# Designing a nanobody against a hemerythrin domain protein

The target is a hemerythrin HHE cation binding domain protein from Eubacteriales, possibly one domain of a longer chain. The site is mostly helical and rich in charged residues.

Target sequence: MNNIELLKKEHENIQRMLDVVHKASLDVLLNDQIDVDDFKKTVAFIRRYADKTHHGKEEKYLFKAMVEDLGGPAEKVIQGGMLIEHDLGRLYVSDLDEALDSFKENPSDENKLAILVAAGSYEHLLRRHIQKENDTVFTFGEKHLPQKSMEWVEEQSRAFEADSENAAEREYQLQVLKELEEKYL

Starting nanobody: EVQLVESGGGVVQPGGSLRLSCAASGFTISDANMYWYRQAAGIERELIASIFETGGTLYADSVKGRFTISRDNSENTMYLQMNSLRAEDTGLYYCVKGPDVDDYDYDPDDNRHWGQGTLVTVSS

This is the structural model for those sequences.
């Protein structure tokens, strides 16, 4: 599986977690049920899998190569678009984490609303972000990156995947995803 | 300053048990992913057990069912309970703190903290 195929597969797993977050948010609305521990597991998946692993490989390898080798138009799309959206996602998951802590200390309608706003903001951002990457950004990279640059990206991605701690994190987070899907979906 | 101090290693016969300890300071142990690695002579370090910040655990196949990773948050200490020890378990065992969740430098060699290691010898 090449790097872009791997990144797209990771997008599928992220969208599976977004489905969980959506259903957990709906359970808050319909049943007044908030499982803070389950939401904290979604925060951990987002931070460890969607951000540290997936966006990390994008930022450090694929997007780095695209900015360096393809010049100003790629730089504008990546630095002015994709990296800003990665930062917005980090902000929204931080908001969700803080809202969960506040709710745990003081279960209130205001703190429930904060959870729903943060979770919904993250979901909407990420679904659109993934679509832009799959349809446009990854396609542009595949078409235009020099073979030597793509080989470098593949080598870095392979080394990242082979790291024992990265492999353990990936396995654990995907196990948590499956457990949450069984509970909520 | 992050510090990790392993203890509990020693000489044990095959089939025996040991419990390793890793006393942590400079951070809260439950806020990090924590790991046990081992290194036999002439071999690269092997990740054998993981405990994740949310409490889940994973094990290498070579130790699954025999070793148990755990932590005591009140003591800020991680443990590795090793049962049914075998000769191939001989080696230097390291406690490792993984990178913080918000550390966006993804160079794994730069962002880990290692203890000094404790020696386990399994021999008859």
């Amino acid at each position: 599986m090449n790097n872009i195929e791997l990144l797209k597969k990771e997008h599928e797993n992220i969208q599976r977690m977004l489905d969980v977050v959506h259903k957990a948010s709906l359970d808050v609305l319909l049943n007044d049920q908030i499982d803070v521990d389950d939401f904290k597991k979604t925060v951990a998946f987002i931070r460890r899998y969607a951000d540290k692993t997936h966006h990390g490989k994008e930022e450090k390898y694929l997007f780095k190569a695209m900015v360096e080798d393809l010049g100003g138009p790629a730089e504008k799309v990546i630095q002015g678009g994709m990296l800003i959206e990665h930062d917005l996602g980090r902000l929204y998951v931080s908001d969700l984490d803080e809202a969960l802590d506040s709710f745990k200390e003081n279960p209130s309608d205001e703190n429930k609303l904060a959870i729903l706003v943060a979770a919904g903001s993250y979901e909407h951002l990420l679904r659109r972000h993934i679509q832009k990457e799959n349809d446009t950004v990854f396609t542009f990279g595949e078409k235009h990156l020099p073979q030597k640059s793509m080989e470098w990206v593949e080598e870095q991605s392979r080394a990242f995947e082979a790291d024992s701690e990265n492999a353990a994190e990936r396995e654990y987070q995907l196990q948590v995803l499956k457990e949450l899907e069984e509970k909520y979906l | 300053e992050v510090q990790l101090v392993e203890s509990g290693g020693g000489v044990v016969q095959p089939g025996g048990s040991l419990r390793l300890s890793c006393a942590a300071s400079g951070f809260t142990i439950s806020d990090a992913n924590m790991y046990w690695y081992r290194q036999a002579a002439g071999i690269e370090r092997e990740l054998i057990a993981s405990i994740f910040e949310t409490g889940g655990t994973l094990y290498a196949d070579s130790v699954k069912g025999r070793f148990t990773i755990s932590r005591d948050n009140s003591e800020n200490t991680m443990y590795l309970q090793m049962n049914s020890l075998r000769a191939e378990d001989t080696g230097l065992y390291y406690c490792v703190k993984g990178p913080d969740v918000d550390d966006y430098d993804y160079d794994p060699d730069d962002n880990r903290h290692w203890g000094q290691g404790t020696l386990v010898t399994v021999s008859s």

Every structure and outcome here is predicted by computer, and none is measured. Residues are numbered sequentially along each chain, without an antibody numbering scheme. Each step makes substitutions in the nanobody's binding loops (CDR1 to CDR3) and is compared with the parent sequence, the best design so far.

1. Problem: What does valine in place of Gly56 do in CDR2? Solution: It scores far below the parent sequence. The glycine backbone hydrogen bonds to target Tyr172, whereas the variant has no reliably predicted placement. A branched side chain may crowd this spot or distort the loop.

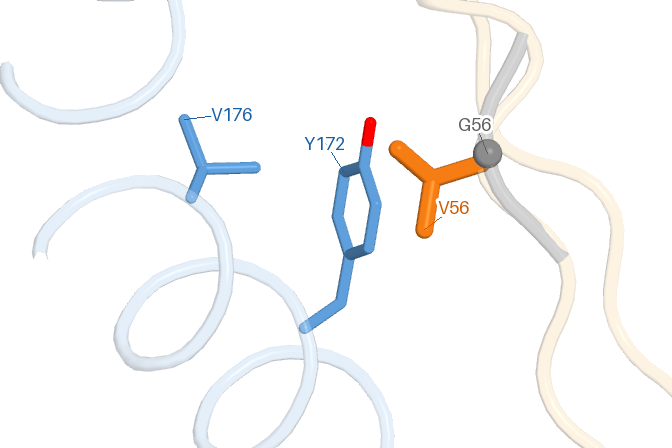
Valine in place of Gly56, overlaid on the parent pose near target Tyr172 and Val176, with the old residue gray, the new one orange and target residues blue. Dashes in these pictures mark polar contacts in a single prediction; the text counts only contacts that most of the models share.

2. Problem: How does CDR3 take leucine in place of Gly98 and serine in place of Asp100? Solution: The pair underperforms badly in silico. Neither original residue holds a steady target contact, yet no convincing complex emerges. Contacts do not explain this, though loop shape might.

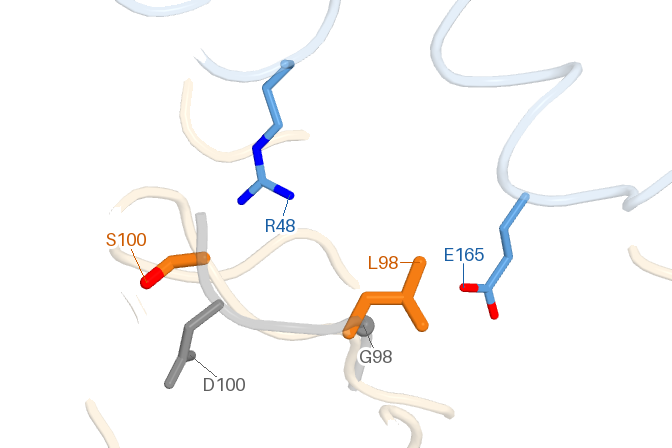
Leucine in place of Gly98 and serine in place of Asp100, overlaid on the parent pose near target Arg48 and Glu165.

3. Problem: What about lysine in place of Phe52 in CDR2? Solution: This lands far below the parent sequence. The phenylalanine rests against target Ala168, Glu169 and Tyr172, and with lysine the docking becomes uncertain. A flexible, charged chain probably cannot replace the ring's broad surface.

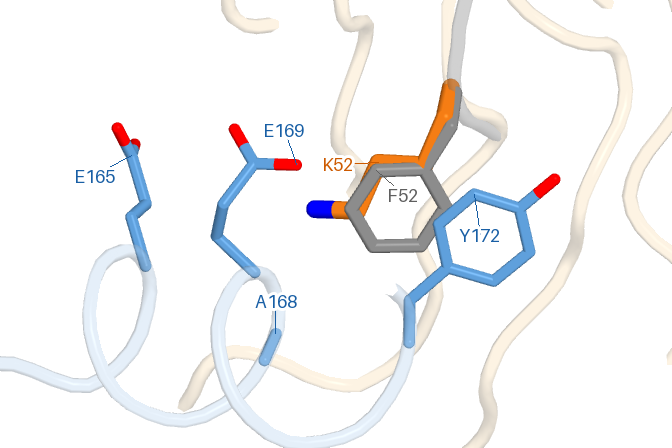
Lysine in place of Phe52, overlaid on the parent pose near target Glu165, Ala168, Glu169 and Tyr172.

4. Problem: What follows from valine in place of Glu53 in CDR2 and asparagine in place of Pro108 in CDR3? Solution: The variant underperforms in silico. The salt bridge from Glu53 to target Arg48 disappears, while position 108 has no steady contact either way. Losing that charge pair plausibly outweighs new packing between binder Tyr104 and target Asp51, but either substitution could contribute.

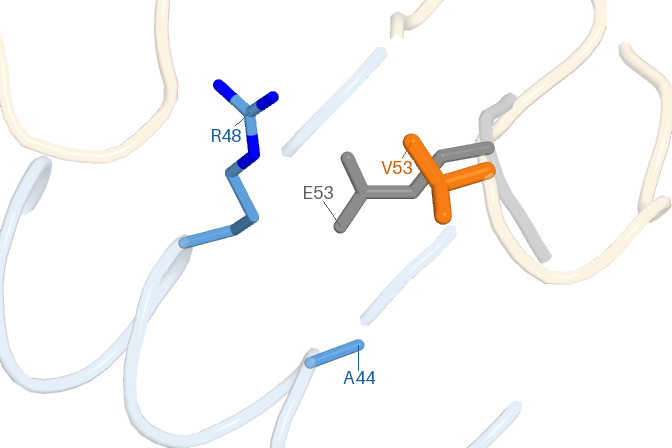
Valine in place of Glu53, with target Ala44 and Arg48.

5. Problem: How do threonine in place of Asp31 in CDR1 and arginine in place of Pro108 in CDR3 fare? Solution: Together they score above the parent sequence, and both carry forward. Neither old residue has a steady contact; now Thr31 grazes target Arg48 and Arg108 still lacks a partner. So small a change leaves the gain unexplained.

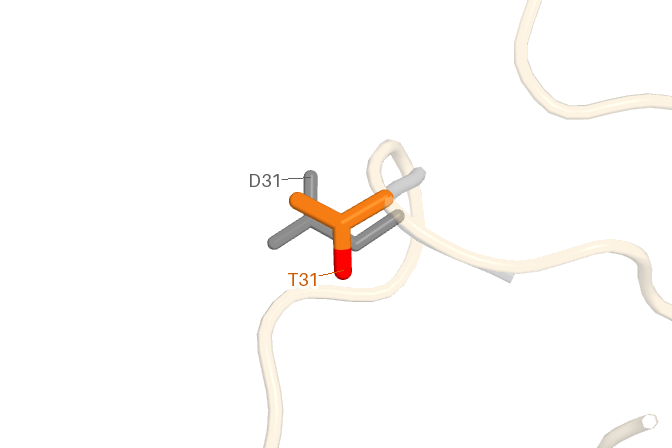
Threonine in place of Asp31, with no target residue near enough to draw.

6. Problem: What happens with tyrosine in place of Val96 in CDR3? Solution: It scores below the parent sequence. Tyrosine presses against target Glu165, which valine only brushes, and binder Pro99 gains contacts with target Arg48 and Lys52. However, binder Leu47 loses its packing against Glu165, and binder Gly56 its hydrogen bond to target Tyr172. The larger ring may shift the nanobody's seating.

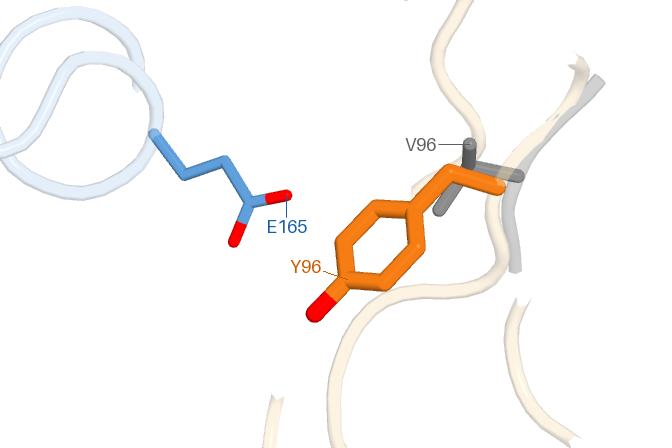
Tyrosine in place of Val96, with target Glu165.

7. Problem: What does threonine in place of Asp102 do in CDR3? Solution: It scores about level with the parent sequence, which is retained. Neither residue steadily engages the target, and new packing between binder Thr54 and target Lys41 brings no clear benefit.

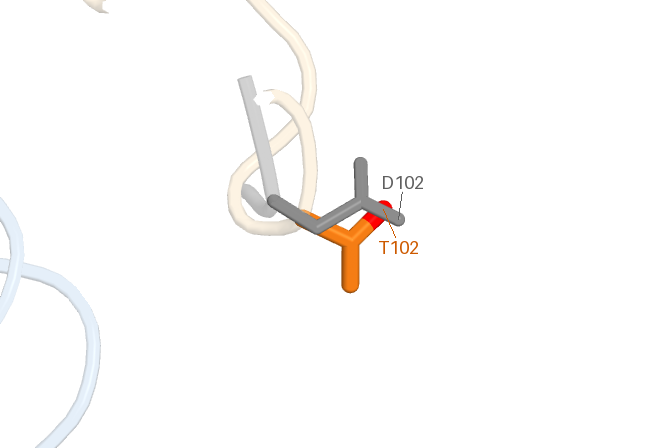
Threonine in place of Asp102, with no target residue in drawing range.

8. Problem: And glutamate in place of Asp109, also in CDR3? Solution: The result is essentially a tie in silico, so aspartate stays. The side chain lengthens but keeps its charge, and neither version makes a lasting target contact.

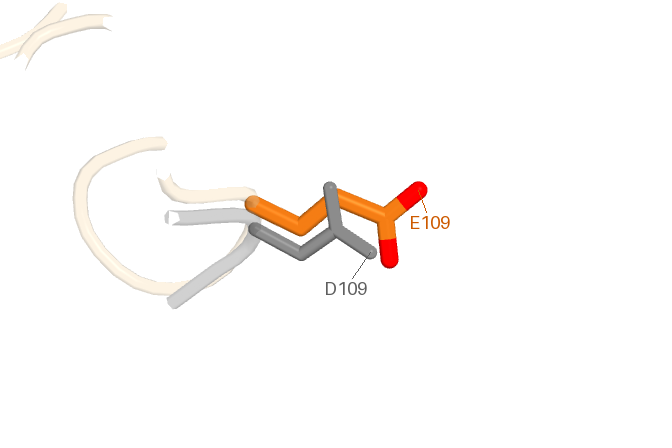
Glutamate in place of Asp109, with no target residue close enough to show.

9. Problem: How does CDR3 respond to alanine in place of Val101 and lysine in place of Asp110? Solution: This pair outperforms in silico and joins the parent sequence. Alanine keeps valine's packing against target Arg47 and Arg48, while position 110 remains without a steady partner. Elsewhere, binder Thr54 meets target Lys41, the binder's Pro99 backbone hydrogen bonds to target Arg48, and binder Tyr106 hydrogen bonds to target Asp51. The loop may settle better, though neither substitution can be credited alone.

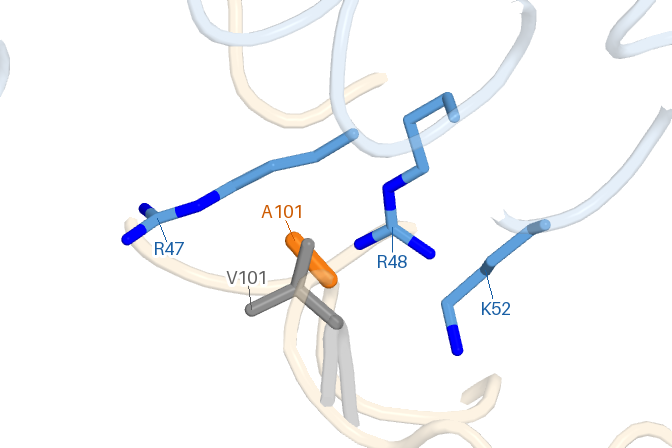
Alanine in place of Val101, with target Arg47, Arg48 and Lys52.

10. Problem: What if threonine in place of Asp102 and glutamate in place of Asp109 now come together? Solution: They score roughly even with the parent sequence and are not kept. Thr102 lies against target Arg47, which aspartate only skims, and position 109 still has no steady contact. The added packing seems to matter little.

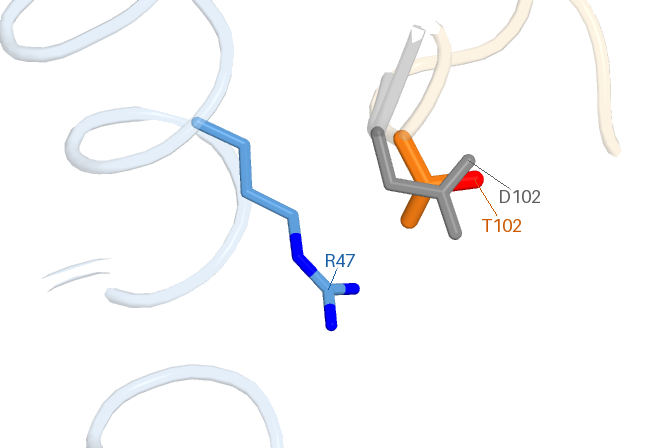
Threonine in place of Asp102, with target Arg47.

11. Problem: What comes of lysine in place of Asn33 in CDR1 and histidine in place of Tyr106 in CDR3? Solution: The combination underperforms in silico. Lysine turns a hydrogen bond with target Glu169 into a salt bridge, but also lies against the like-charged target Arg48. Histidine keeps only packing against target Lys60, giving up tyrosine's hydrogen bonds to target Asp51 and Lys60 and its packing against target Lys52 and Gly56. Binder Phe52 also loses target Ala168. Repulsion and lost contacts could both contribute.

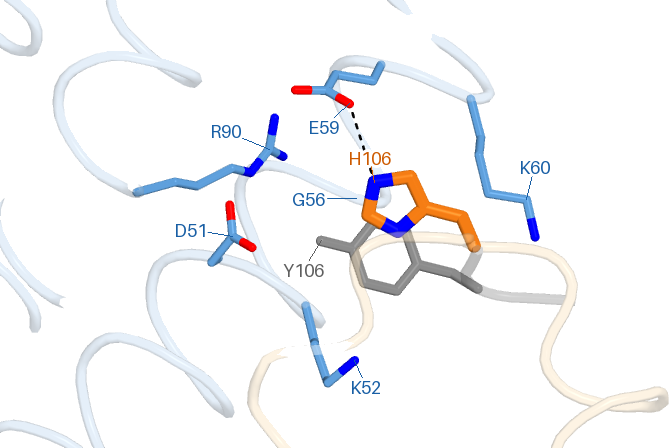
Histidine in place of Tyr106, with target Asp51, Lys52, Gly56, Glu59, Lys60 and Arg90.

12. Problem: How about aspartate in place of Tyr35 in CDR1 and isoleucine in place of Val96 in CDR3? Solution: The design scores far below the parent sequence. Tyr35 leans on target Glu165 and Val96 just reaches it, but the variant cannot be placed with confidence. An acid facing that glutamate is a plausible cause, although isoleucine's bulk may matter too.

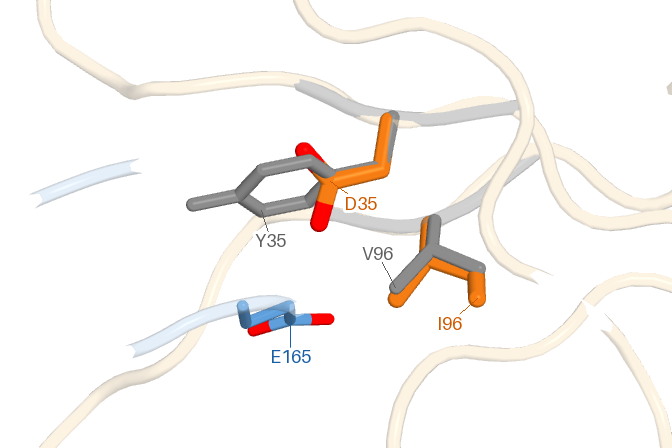
Aspartate in place of Tyr35 and isoleucine in place of Val96, overlaid on the parent pose near target Glu165.

13. Problem: What do proline in place of Gly56 in CDR2 and proline in place of Asp100 in CDR3 do? Solution: In silico, they underperform by a wide margin. The original residues make backbone hydrogen bonds to target Tyr172 and Lys52, respectively, and the variant yields no dependable complex. Proline restricts the backbone and lacks an amide hydrogen, so it could disturb either loop.

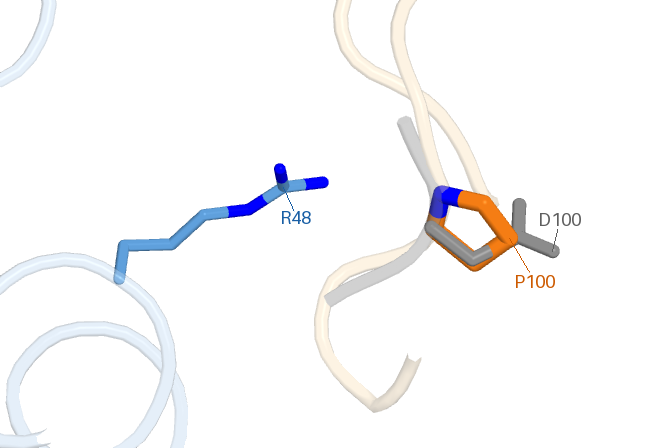
Proline in place of Asp100, with target Arg48.

14. Problem: How does histidine in place of Arg112 fare in CDR3? Solution: It scores above the parent sequence and is carried forward. A hydrogen bond replaces the salt bridge to target Glu165, with packing preserved. Binder Arg108 now rests against Glu165, while binder Tyr37 loses its packing there and binder Tyr106 loses contact with target Asp51 and Lys52. The compact ring may fit better, but these mixed changes do not settle the reason.

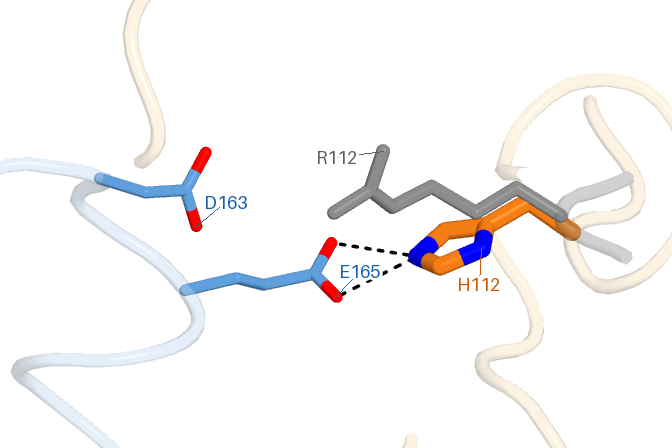
Histidine in place of Arg112, with target Asp163 and Glu165.

15. Problem: What is the effect of glycine in place of Glu53 in CDR2? Solution: It underperforms severely in silico. The salt bridge to target Arg48 goes, and glycine offers no steady contact in return. As in step 4, the charge pair appears important, and extra backbone flexibility may add to the cost.

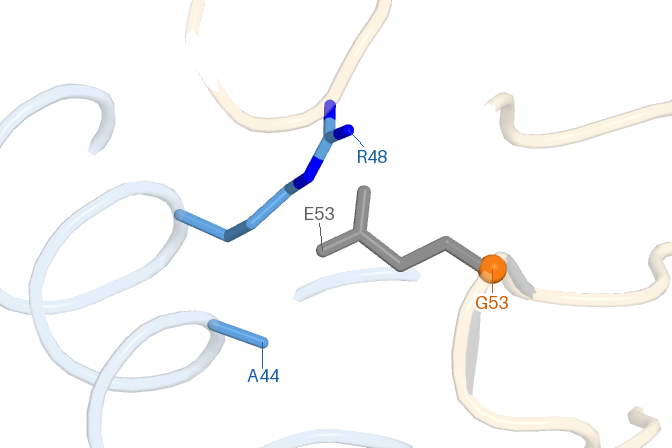
Glycine in place of Glu53, with target Ala44 and Arg48.

16. Problem: What results from glutamate in place of Phe52 in CDR2 and leucine in place of Asp102 in CDR3? Solution: The pair scores far below the parent sequence. Phe52 covers target Ala168, Glu169 and Tyr172, while Asp102 hardly reaches target Arg47; the variant has no trustworthy docking. Step 3 suggests that losing the ring is enough, though leucine's role is not isolated.

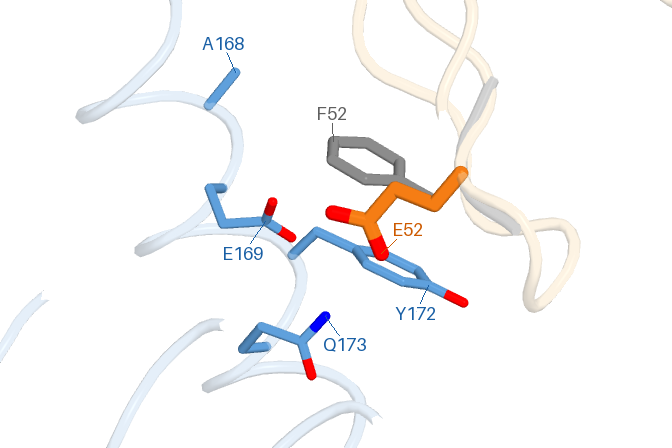
Glutamate in place of Phe52, overlaid on the parent pose near target Ala168, Glu169, Tyr172 and Gln173.

The best design comes from step 14 and carries Thr31, Ala101, Arg108, Lys110 and His112. It scores far above the starting nanobody, with a confidently predicted interface.

Final sequence: EVQLVESGGGVVQPGGSLRLSCAASGFTISTANMYWYRQAAGIERELIASIFETGGTLYADSVKGRFTISRDNSENTMYLQMNSLRAEDTGLYYCVKGPDADDYDYDRDKNHHWGQGTLVTVSS

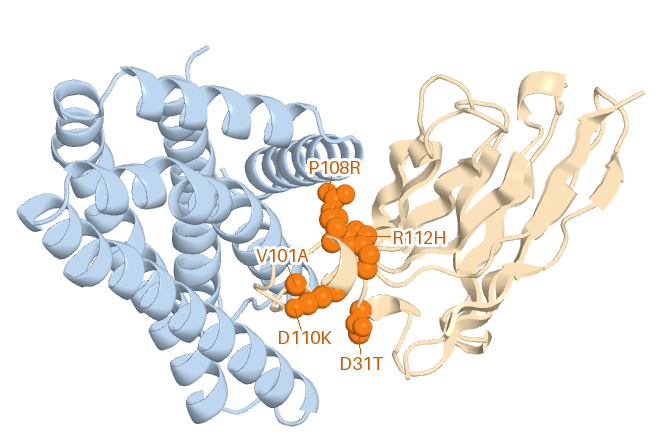
The final complex, with the target pale blue, the binder pale orange and side chains that differ from the start as orange spheres.

For this target, the predictions favor a CDR2 with an aromatic ring at position 52 against target Ala168, Glu169 and Tyr172, an acid at 53 facing target Arg48, and glycine at 56 for a backbone hydrogen bond to Tyr172. Binder Thr54 and Leu58 also contact that tyrosine, and binder Asn33 supplies a neutral hydrogen bond to Glu169.

The favored model surrounds target Glu165 with binder Tyr35, Tyr37, Leu47, Arg108 and His112, and Arg108 also forms a salt bridge with target Asp163. Elsewhere in CDR3, the small Ala101 meets target Arg47, the backbone hydrogen bonds to target Arg48 and Lys52, Tyr104 contacts target Asp51 and Arg90, and Tyr106 lies against target Gly56 and Lys60.

In the binder, the predictions argue against charge at 52, loss of the acid at 53, valine at 56 and tyrosine at 96. Paired substitutions also suggest caution with an acid at 35, lysine at 33, histidine at 106, proline at 56, and changes to Gly98 or Asp100.